# A minibinder against an Intrasporangium DUF6318 protein

A phenylalanine, set on a helix among nonpolar neighbors, marks the site on this target, a DUF6318 domain-containing protein from Intrasporangium. All structures and binding changes described here are computed, and none has been confirmed by measurement.

Target sequence: MTSTSVAPTTSALRATTTVDPVLARIPAAARAETMEGAAAYAAFYLRQLNEASKAGDPTLLDGLAMASCPMCATFYNSVSSLQAERQHHVGDALKVTDFEPLSFVDGKRTALVRVKLYAVPIVDAAGRQVDTTEADSGAFVATLAYEGRWYISRLQVAK

Starting binder, 65 residues: MLKIFFIYQKPPIKFLIKVKGFSFEEIKKIFYKIFDDIVSESPDKEEYKKELDEFLDEIEKKYGK

Structure prediction before any mutation:
Amino acid sequence: MTSTSVAPTTSALRATTTVDPVLARIPAAARAETMEGAAAYAAFYLRQLNEASKAGDPTLLDGLAMASCPMCATFYNSVSSLQAERQHHVGDALKVTDFEPLSFVDGKRTALVRVKLYAVPIVDAAGRQVDTTEADSGAFVATLAYEGRWYISRLQVAK
Amino acid sequence: MLKIFFIYQKPPIKFLIKVKGFSFEEIKKIFYKIFDDIVSESPDKEEYKKELDEFLDEIEKKYGK
């Protein structure tokens, strides 16, 4: 991506669409290449999983994780199957309750994200309940990569 | 525990079986392949393996042929 180019200084030729649209959706606190930014990004990713499930819209997860993250792919597929059946979660099935950095060195940047799950209805396009999620609590360890911005590169379960 | 992960897997499993015609054996292969990455380096791998086996057994009863 070419960011704002200074070489073509005439405003008439300047493209205003060079901004990465994924970057615009990332909260300011989750953008910095810092240990705090990495942990906030991991929390943001899981919050986006919840929002995508509520919307039945997997594009809310587009560009947030690397293809090398198997759990991320399963979450994407989860929301994709909701969309294919025109279904969605009614309410917040997942809330981030805490997040903290674990390590922040070149080549290994990890964060812990604690979550609480709630039982919410899953409804179809007619508004009929077809299933429900279940209540639980737990945690994830996220591995983060910074390639011009943050990505989830790995996601694992934790206690 | 793996329940957080399993909650999100029921819709895609249901879709693969009922709409795409996947066999339950194909579903199992997919999940065991991902398992090592999900629980890698965990001291609780055996507990998680048991949870996965129980989940897949439950799904087979409910949605399998």

That phenylalanine is F75. The binder's first helix lies across it and reaches the target's strands, while the second helix and following loop meet the target's C-terminal stretch. Each trial makes replacements in the parent, the best design so far.

## Trial 1: F15H + V19R

On the binder's first helix, F15 rests against target S81, A84 and E85, and V19 grazes E85. If both are replaced, predicted binding goes up sharply, and this design becomes the parent.

H15 stays against S81 and hydrogen-bonds to E85, while R19 forms a salt bridge with the same glutamate. Polar partners probably suit this acidic patch better than hydrocarbon does, though neither replacement can be credited alone.

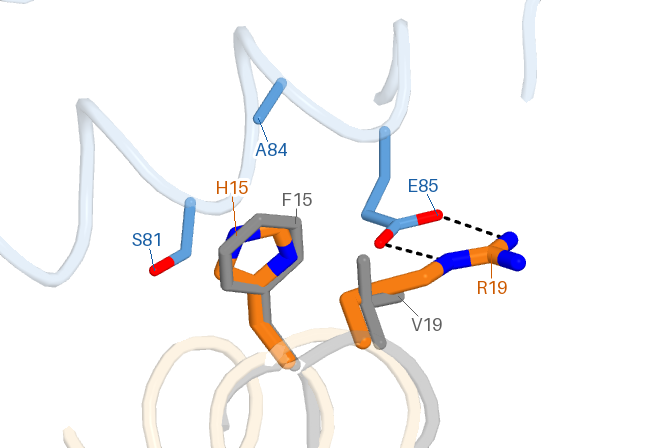
F15H + V19R beside target S81, A84 and E85, with old side chains gray, new ones orange and target residues blue. In every panel, a dashed line is a polar contact in that particular model; some don't hold up in repeat predictions, and the text doesn't count them.

## Trial 2: R19E + D44A

Binder R19 pairs with target E85, and the loop residue D44 with target K159. Against the target, R19E + D44A makes for a much worse predicted binder.

E19 puts negative charge beside E85, and A44 has no lasting partner. Both salt bridges disappear, as does one from binder K3 to target E134. Repulsion and lost pairing plausibly share the blame.

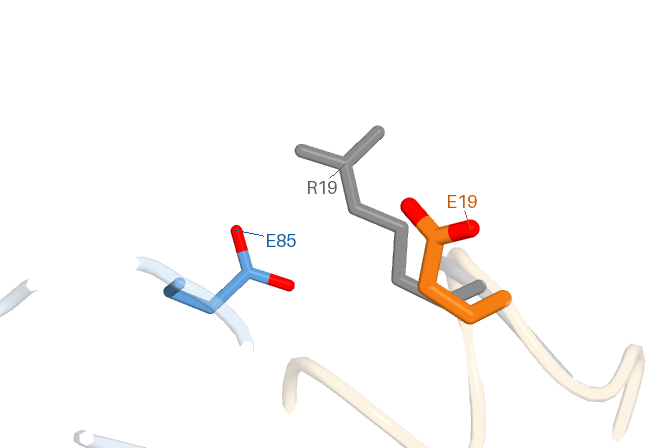
R19E beside target E85.

## Trial 3: M1G + P43L

The binder's terminal M1 brushes target V157, and P43, in the loop after the second helix, makes no lasting contact. The binder bearing M1G + P43L is predicted to stick better than the parent, and succeeds it.

G1 remains marginal, but L43 lies against target A158 and K159. Leucine can cover alanine's methyl group and lysine's hydrocarbon stem, making it the likelier contributor.

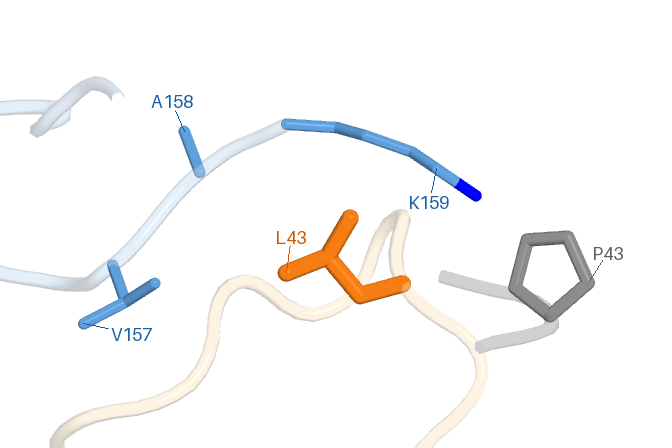
P43L near target V157, A158 and K159, with the old binder laid onto the new pose.

## Trial 4: R19T + I38V

Binder R19 bridges to target E85. I38, on the second helix, touches target M71 and shares a backbone hydrogen bond with V157. By prediction, R19T + I38V may render the binder less potent than the parent, which stays.

T19 scarcely reaches E85, whereas V38 keeps the isoleucine's partners. The cost could lie in the lost charge pair or in thinner coverage of M71.

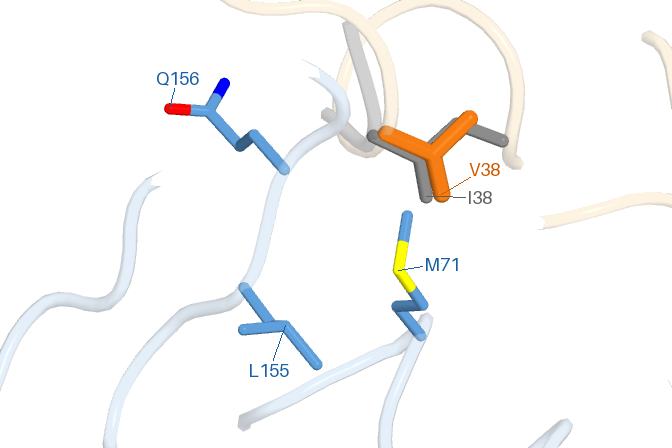
I38V near target M71, L155 and Q156.

## Trial 5: Y8M + P12L

In the first helix, binder Y8 nestles among target L49, F75 and L94, its backbone hydrogen-bonded to S78, and P12 meets S78 and S81. If Y8M + P12L is applied, predicted binding goes down.

M8 keeps those partners and adds target L117 and F140, while L12 trades S81 for N77. Touching more residues need not mean fitting better: a flexible chain may fill this pocket less well than a flat ring.

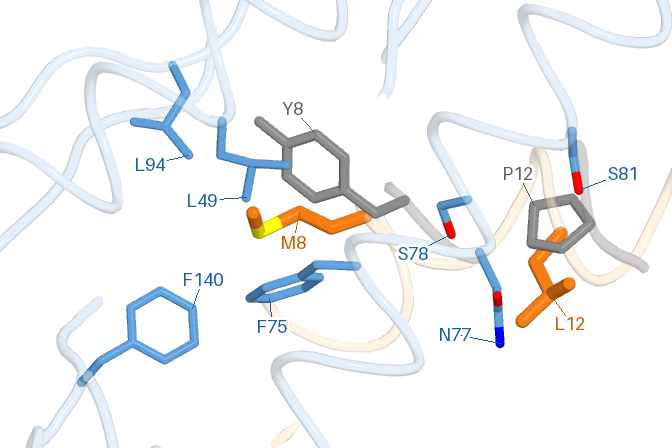
Y8M + P12L among target L49, F75, N77, S78, S81, L94 and F140.

## Trial 6: Y8H + K14S

Binder Y8 occupies the F75 pocket, and K14, further along the helix, forms a salt bridge with target D131. Against the target, this pair of replacements makes for a far weaker binder in the model.

H8 retains L49 and F75 but loses L94, and S14 gives up the bridge. A smaller, more polar ring probably suits the nonpolar pocket poorly, although the missing charge may also count.

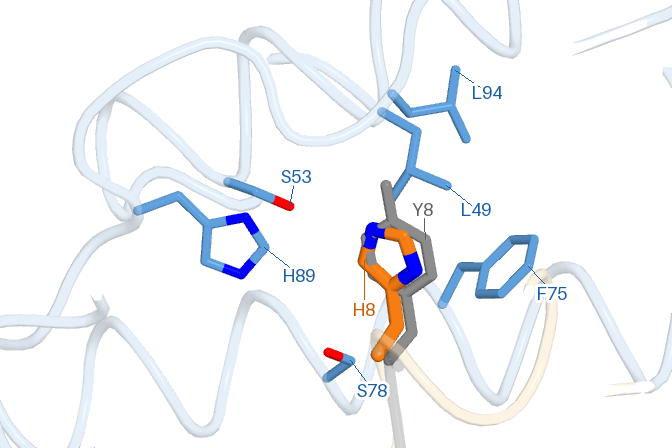
Y8H among target L49, S53, F75, S78, H89 and L94.

## Trial 7: I4G + I7F

Binder I4 covers target L117, G138, A139, F140 and V157, and I7, a helical turn away, also touches L117. The binder bearing I4G + I7F is expected to stick far worse than the parent.

G4 offers only a backbone hydrogen bond to target D136, and F7 turns to I122, D131, T132 and T133. Glycine leaves the strand surface uncovered and tends to loosen helices, and either effect could contribute.

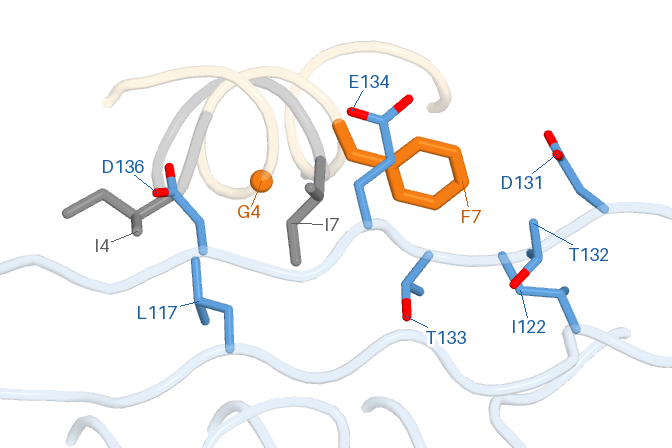
I4G + I7F near target L117, I122, D131, T133 and D136, with the old binder laid onto the new pose.

## Trial 8: I4R + I7R

The same binder isoleucines, which flank target L117, now become arginines. The prediction is that I4R + I7R may render the binder much less potent.

The model cannot place this design reliably, so no new contacts can be assigned. Long, charged side chains are presumably hard to accommodate on this largely nonpolar surface.

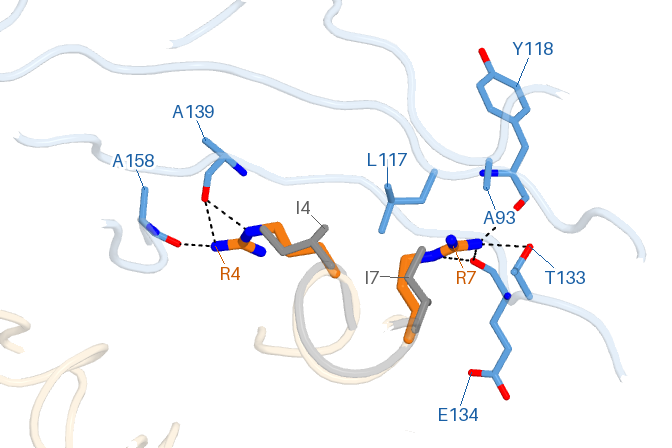
I4R + I7R with target A93, L117, T133, E134 and A139.

## Trial 9: I4V + E41D

Binder I4 sits on the target's strands, and the loop residue E41 bonds to target R154 and Q156. If both are shortened by I4V + E41D, predicted binding stays about flat, and the parent is retained.

V4 keeps the isoleucine's partners except A139. D41 loses the R154 salt bridge and only skims Q156. That bridge appears dispensable, unless the valine offsets its loss.

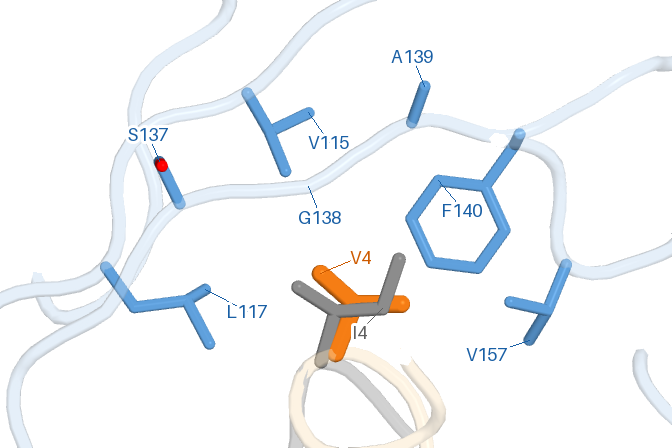
I4V among target V115, L117, G138, A139, F140 and V157.

## Trial 10: I4Q + S40A

Binder I4 makes only packing contacts with the strands, and S40, in the loop, shares a backbone hydrogen bond with target V157. Against the target, I4Q + S40A makes for a better predicted binder, which becomes the parent.

Q4 still covers L117, G138, F140 and V157 and adds a hydrogen bond to the backbone of A139. A40 keeps the V157 bond, and binder Y8 gains target H89. Glutamine plausibly combines packing with a polar anchor, though alanine's share is unresolved.

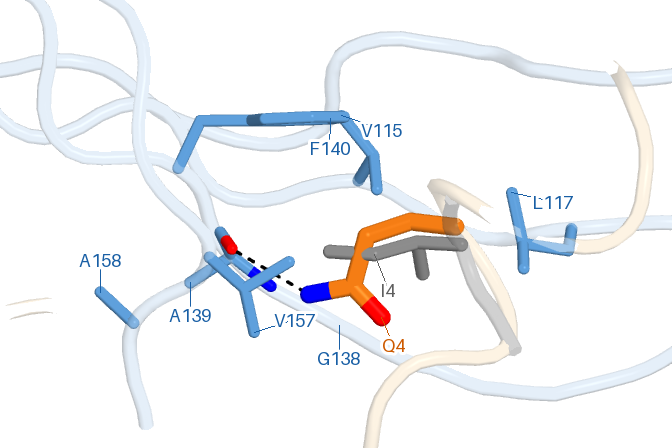
I4Q among target L117, G138, A139, F140 and V157.

## Trial 11: Y8M + S42E

Binder Y8 now touches target L49, F75, H89 and L94, while the loop residue S42 has no regular partner. The binder bearing Y8M + S42E is predicted to stick far worse than the parent.

M8 holds F75 and L94 and reaches L117, but loses L49, H89 and the backbone bond to S78. E42 stays clear of the target, so suspicion falls on the missing ring.

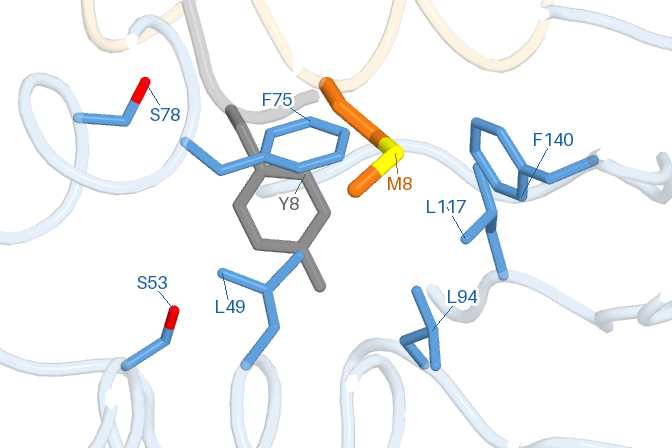
Y8M among target L49, F75, S78, L94 and L117.

## Trial 12: Q4I + R19T

Binder Q4 hydrogen-bonds to the backbone of target A139, and R19 pairs with E85. According to the model, Q4I + R19T may render the binder less potent than the parent.

I4 covers the strands but cannot make the side-chain hydrogen bond, and T19 hardly meets E85. The decline fits a useful role for glutamine, without separating it from the arginine's.

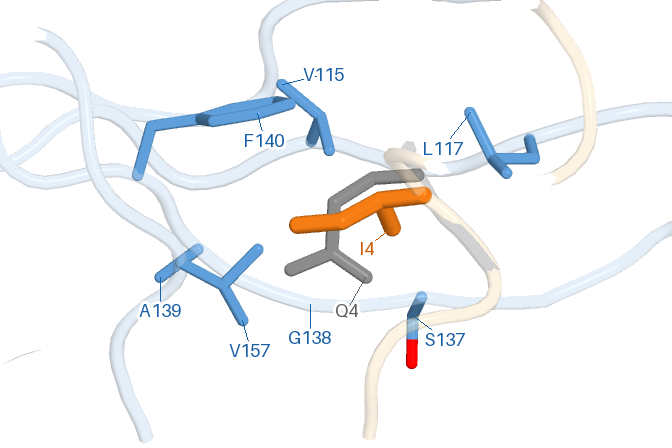
Q4I among target L117, G138, A139, F140 and V157.

## Trial 13: Y8M + R19T

Binder Y8 fills the F75 pocket, and R19 lies against target E85. If Y8M + R19T is applied, predicted binding falls steeply.

M8 touches L49, S53, F75, S78 and H89 but not L94. T19 hydrogen-bonds to E85, while binder Q9 loses its bond to target T74. Earlier designs with R19T fell less, which again suggests that the tyrosine matters.

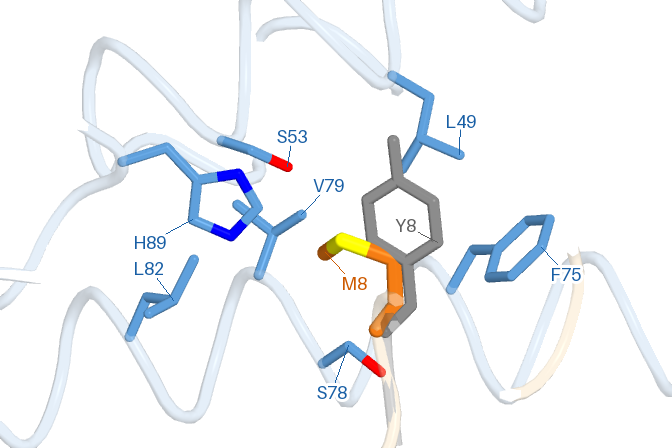
Y8M among target L49, S53, F75, S78 and H89.

## Trial 14: Q4I + I38V

Binder Q4 is anchored to target A139, and I38 meets M71 and V157. Against the target, Q4I + I38V makes for a worse binder, as computed.

V38 preserves its contacts, and I4 adds target V115 but lacks the A139 hydrogen bond. As in trial 12, binder I7 loses target T133 and Y8 loses H89, hinting that glutamine helps seat the whole helix.

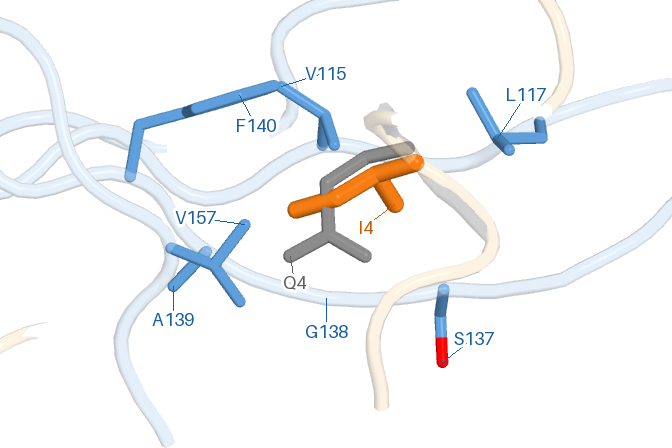
Q4I among target V115, L117, G138, A139, F140 and V157.

## Trial 15: Q4I + Y8M

Binder Q4 and Y8 share a helix face, one on the target's strands and the other beside F75. The binder bearing Q4I + Y8M is expected to stick much less well than the parent.

I4 leaves target A139 and V157, and M8 touches only F75 and L117. The hydrogen bonds to A139 and S78 both vanish, probably leaving the helix less firmly seated.

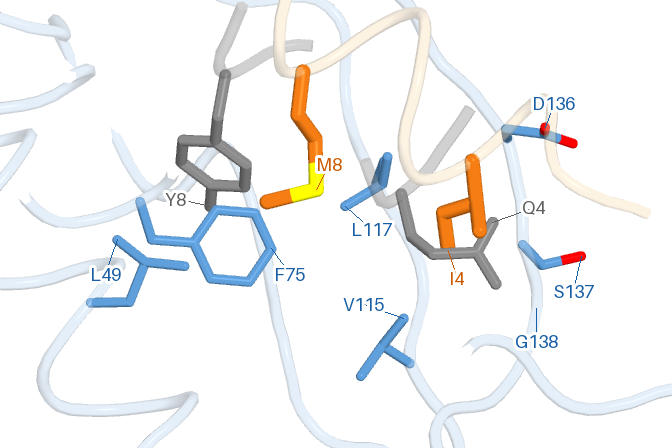
Q4I + Y8M near target L49, F75, V115, L117, S137 and G138.

## Trial 16: Y8M + F22Y

Binder Y8 spans the pocket from target L49 to H89, whereas F22, in a loop, makes no persistent contact. In the prediction, Y8M + F22Y may render the binder far less potent.

M8 keeps only L49 and F75, and Y22 remains off the interface. A poorly filled pocket is the simplest explanation, though an effect on the binder's fold is possible.

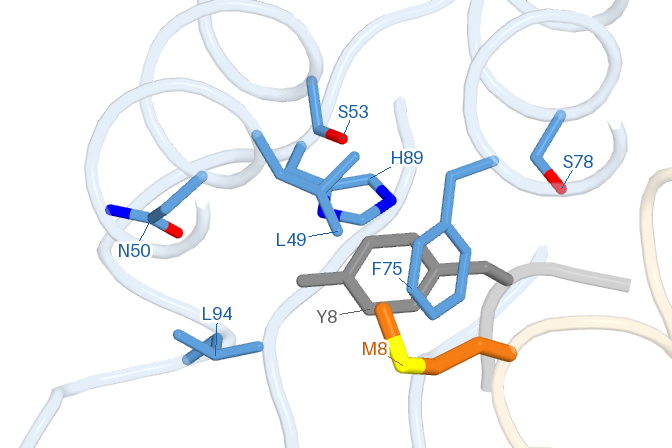
Y8M among target L49, F75, S78, H89 and L94.

## Trial 17: Y8M + I38V

Binder Y8 lies against target F75, and I38 against nearby M71. If both are replaced, predicted binding drops markedly.

V38 keeps its partners, while M8 retains L49, F75 and L94 but loses H89 and the S78 bond. Methionine's contacts shift from one design to the next, suggesting that it finds no single snug fit.

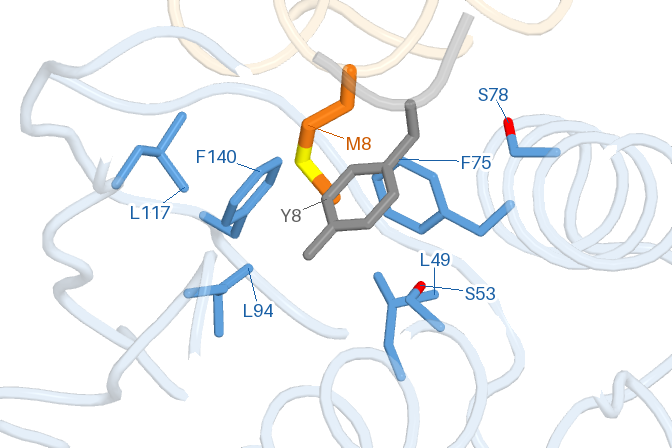
Y8M among target L49, F75, S78, L94, L117 and F140.

## Trial 18: Q4Y + I7R

Binder Q4 bonds to target A139, and I7 rests on L117 and T133. Against the target, Q4Y + I7R makes for a much poorer predicted binder.

Y4 keeps the strand contacts and the A139 bond, so that bond is no guarantee. R7 abandons L117 and T133 for a salt bridge with E134, and binder Y8 loses target L94. Bulkier side chains may displace the helix, and an exposed charge pair may not repay the lost packing.

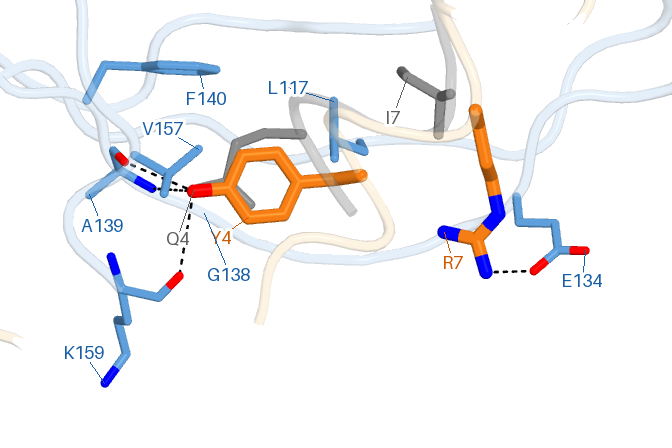
Q4Y + I7R near target L117, E134, G138, A139, F140 and V157.

## Trial 19: R19A + V39I

Binder R19 bridges to target E85, and the loop residue V39 hydrogen-bonds through its backbone to Q156. The binder bearing R19A + V39I is predicted to stick about as well as the parent, which stays.

I39 keeps the backbone bond, while A19 loses E85 altogether. Unless isoleucine compensates, the bridge is worth little, and the earlier declines with R19T may reflect the accompanying replacements or threonine's weaker preference for helices.

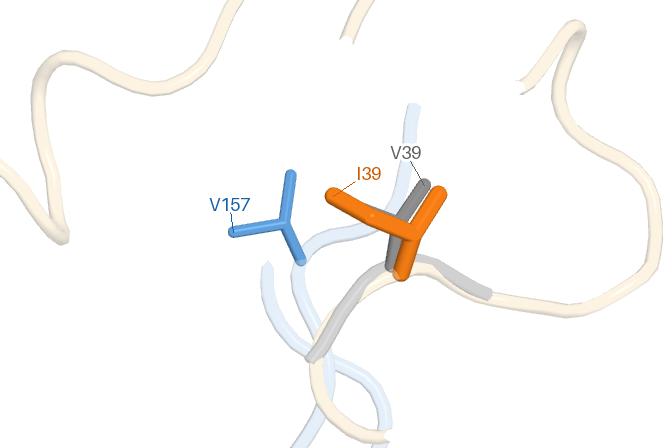
V39I beside target V157.

## What the target wants from a binder

The best design comes from trial 10 and carries M1G + I4Q + F15H + V19R + S40A + P43L. Its modelled interface is confident, and its predicted binding far exceeds that of the starting binder.

Final sequence: GLKQFFIYQKPPIKHLIKRKGFSFEEIKKIFYKIFDDIVAESLDKEEYKKELDEFLDEIEKKYGK

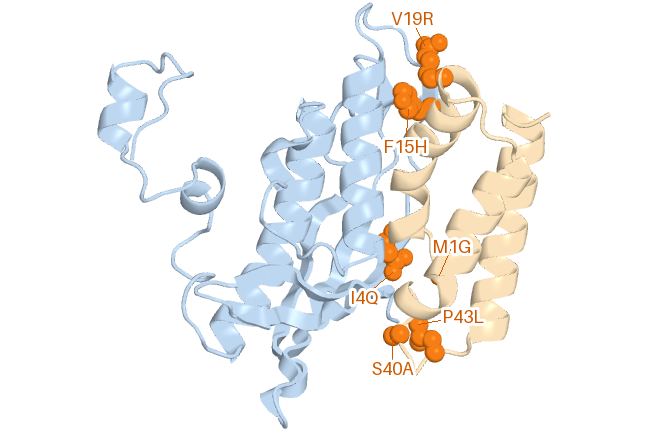
The final complex, with the target pale blue, the binder pale orange and side chains that differ from the start as orange spheres.

The predictions favor an interface carried by binder positions 4, 7 and 8, although replacements were always tested in pairs. Position 8 prefers tyrosine among target L49, F75, H89 and L94, since every design with methionine or histidine there falls behind. Position 4 does best with glutamine, which covers the strands and bonds to the A139 backbone, while isoleucine and valine are serviceable. Position 7 favors isoleucine against target L117. Designs with glycine, arginine or tyrosine at 4, alongside phenylalanine or arginine at 7, fare badly.

At the edges, the predictions favor a polar partner for target E85, such as binder H15, and leucine at 43 against target A158 and K159. They also support keeping binder K14 opposite target D131 and I38 against M71. Position 19 appears to accept arginine or alanine, but negative charge there is best avoided.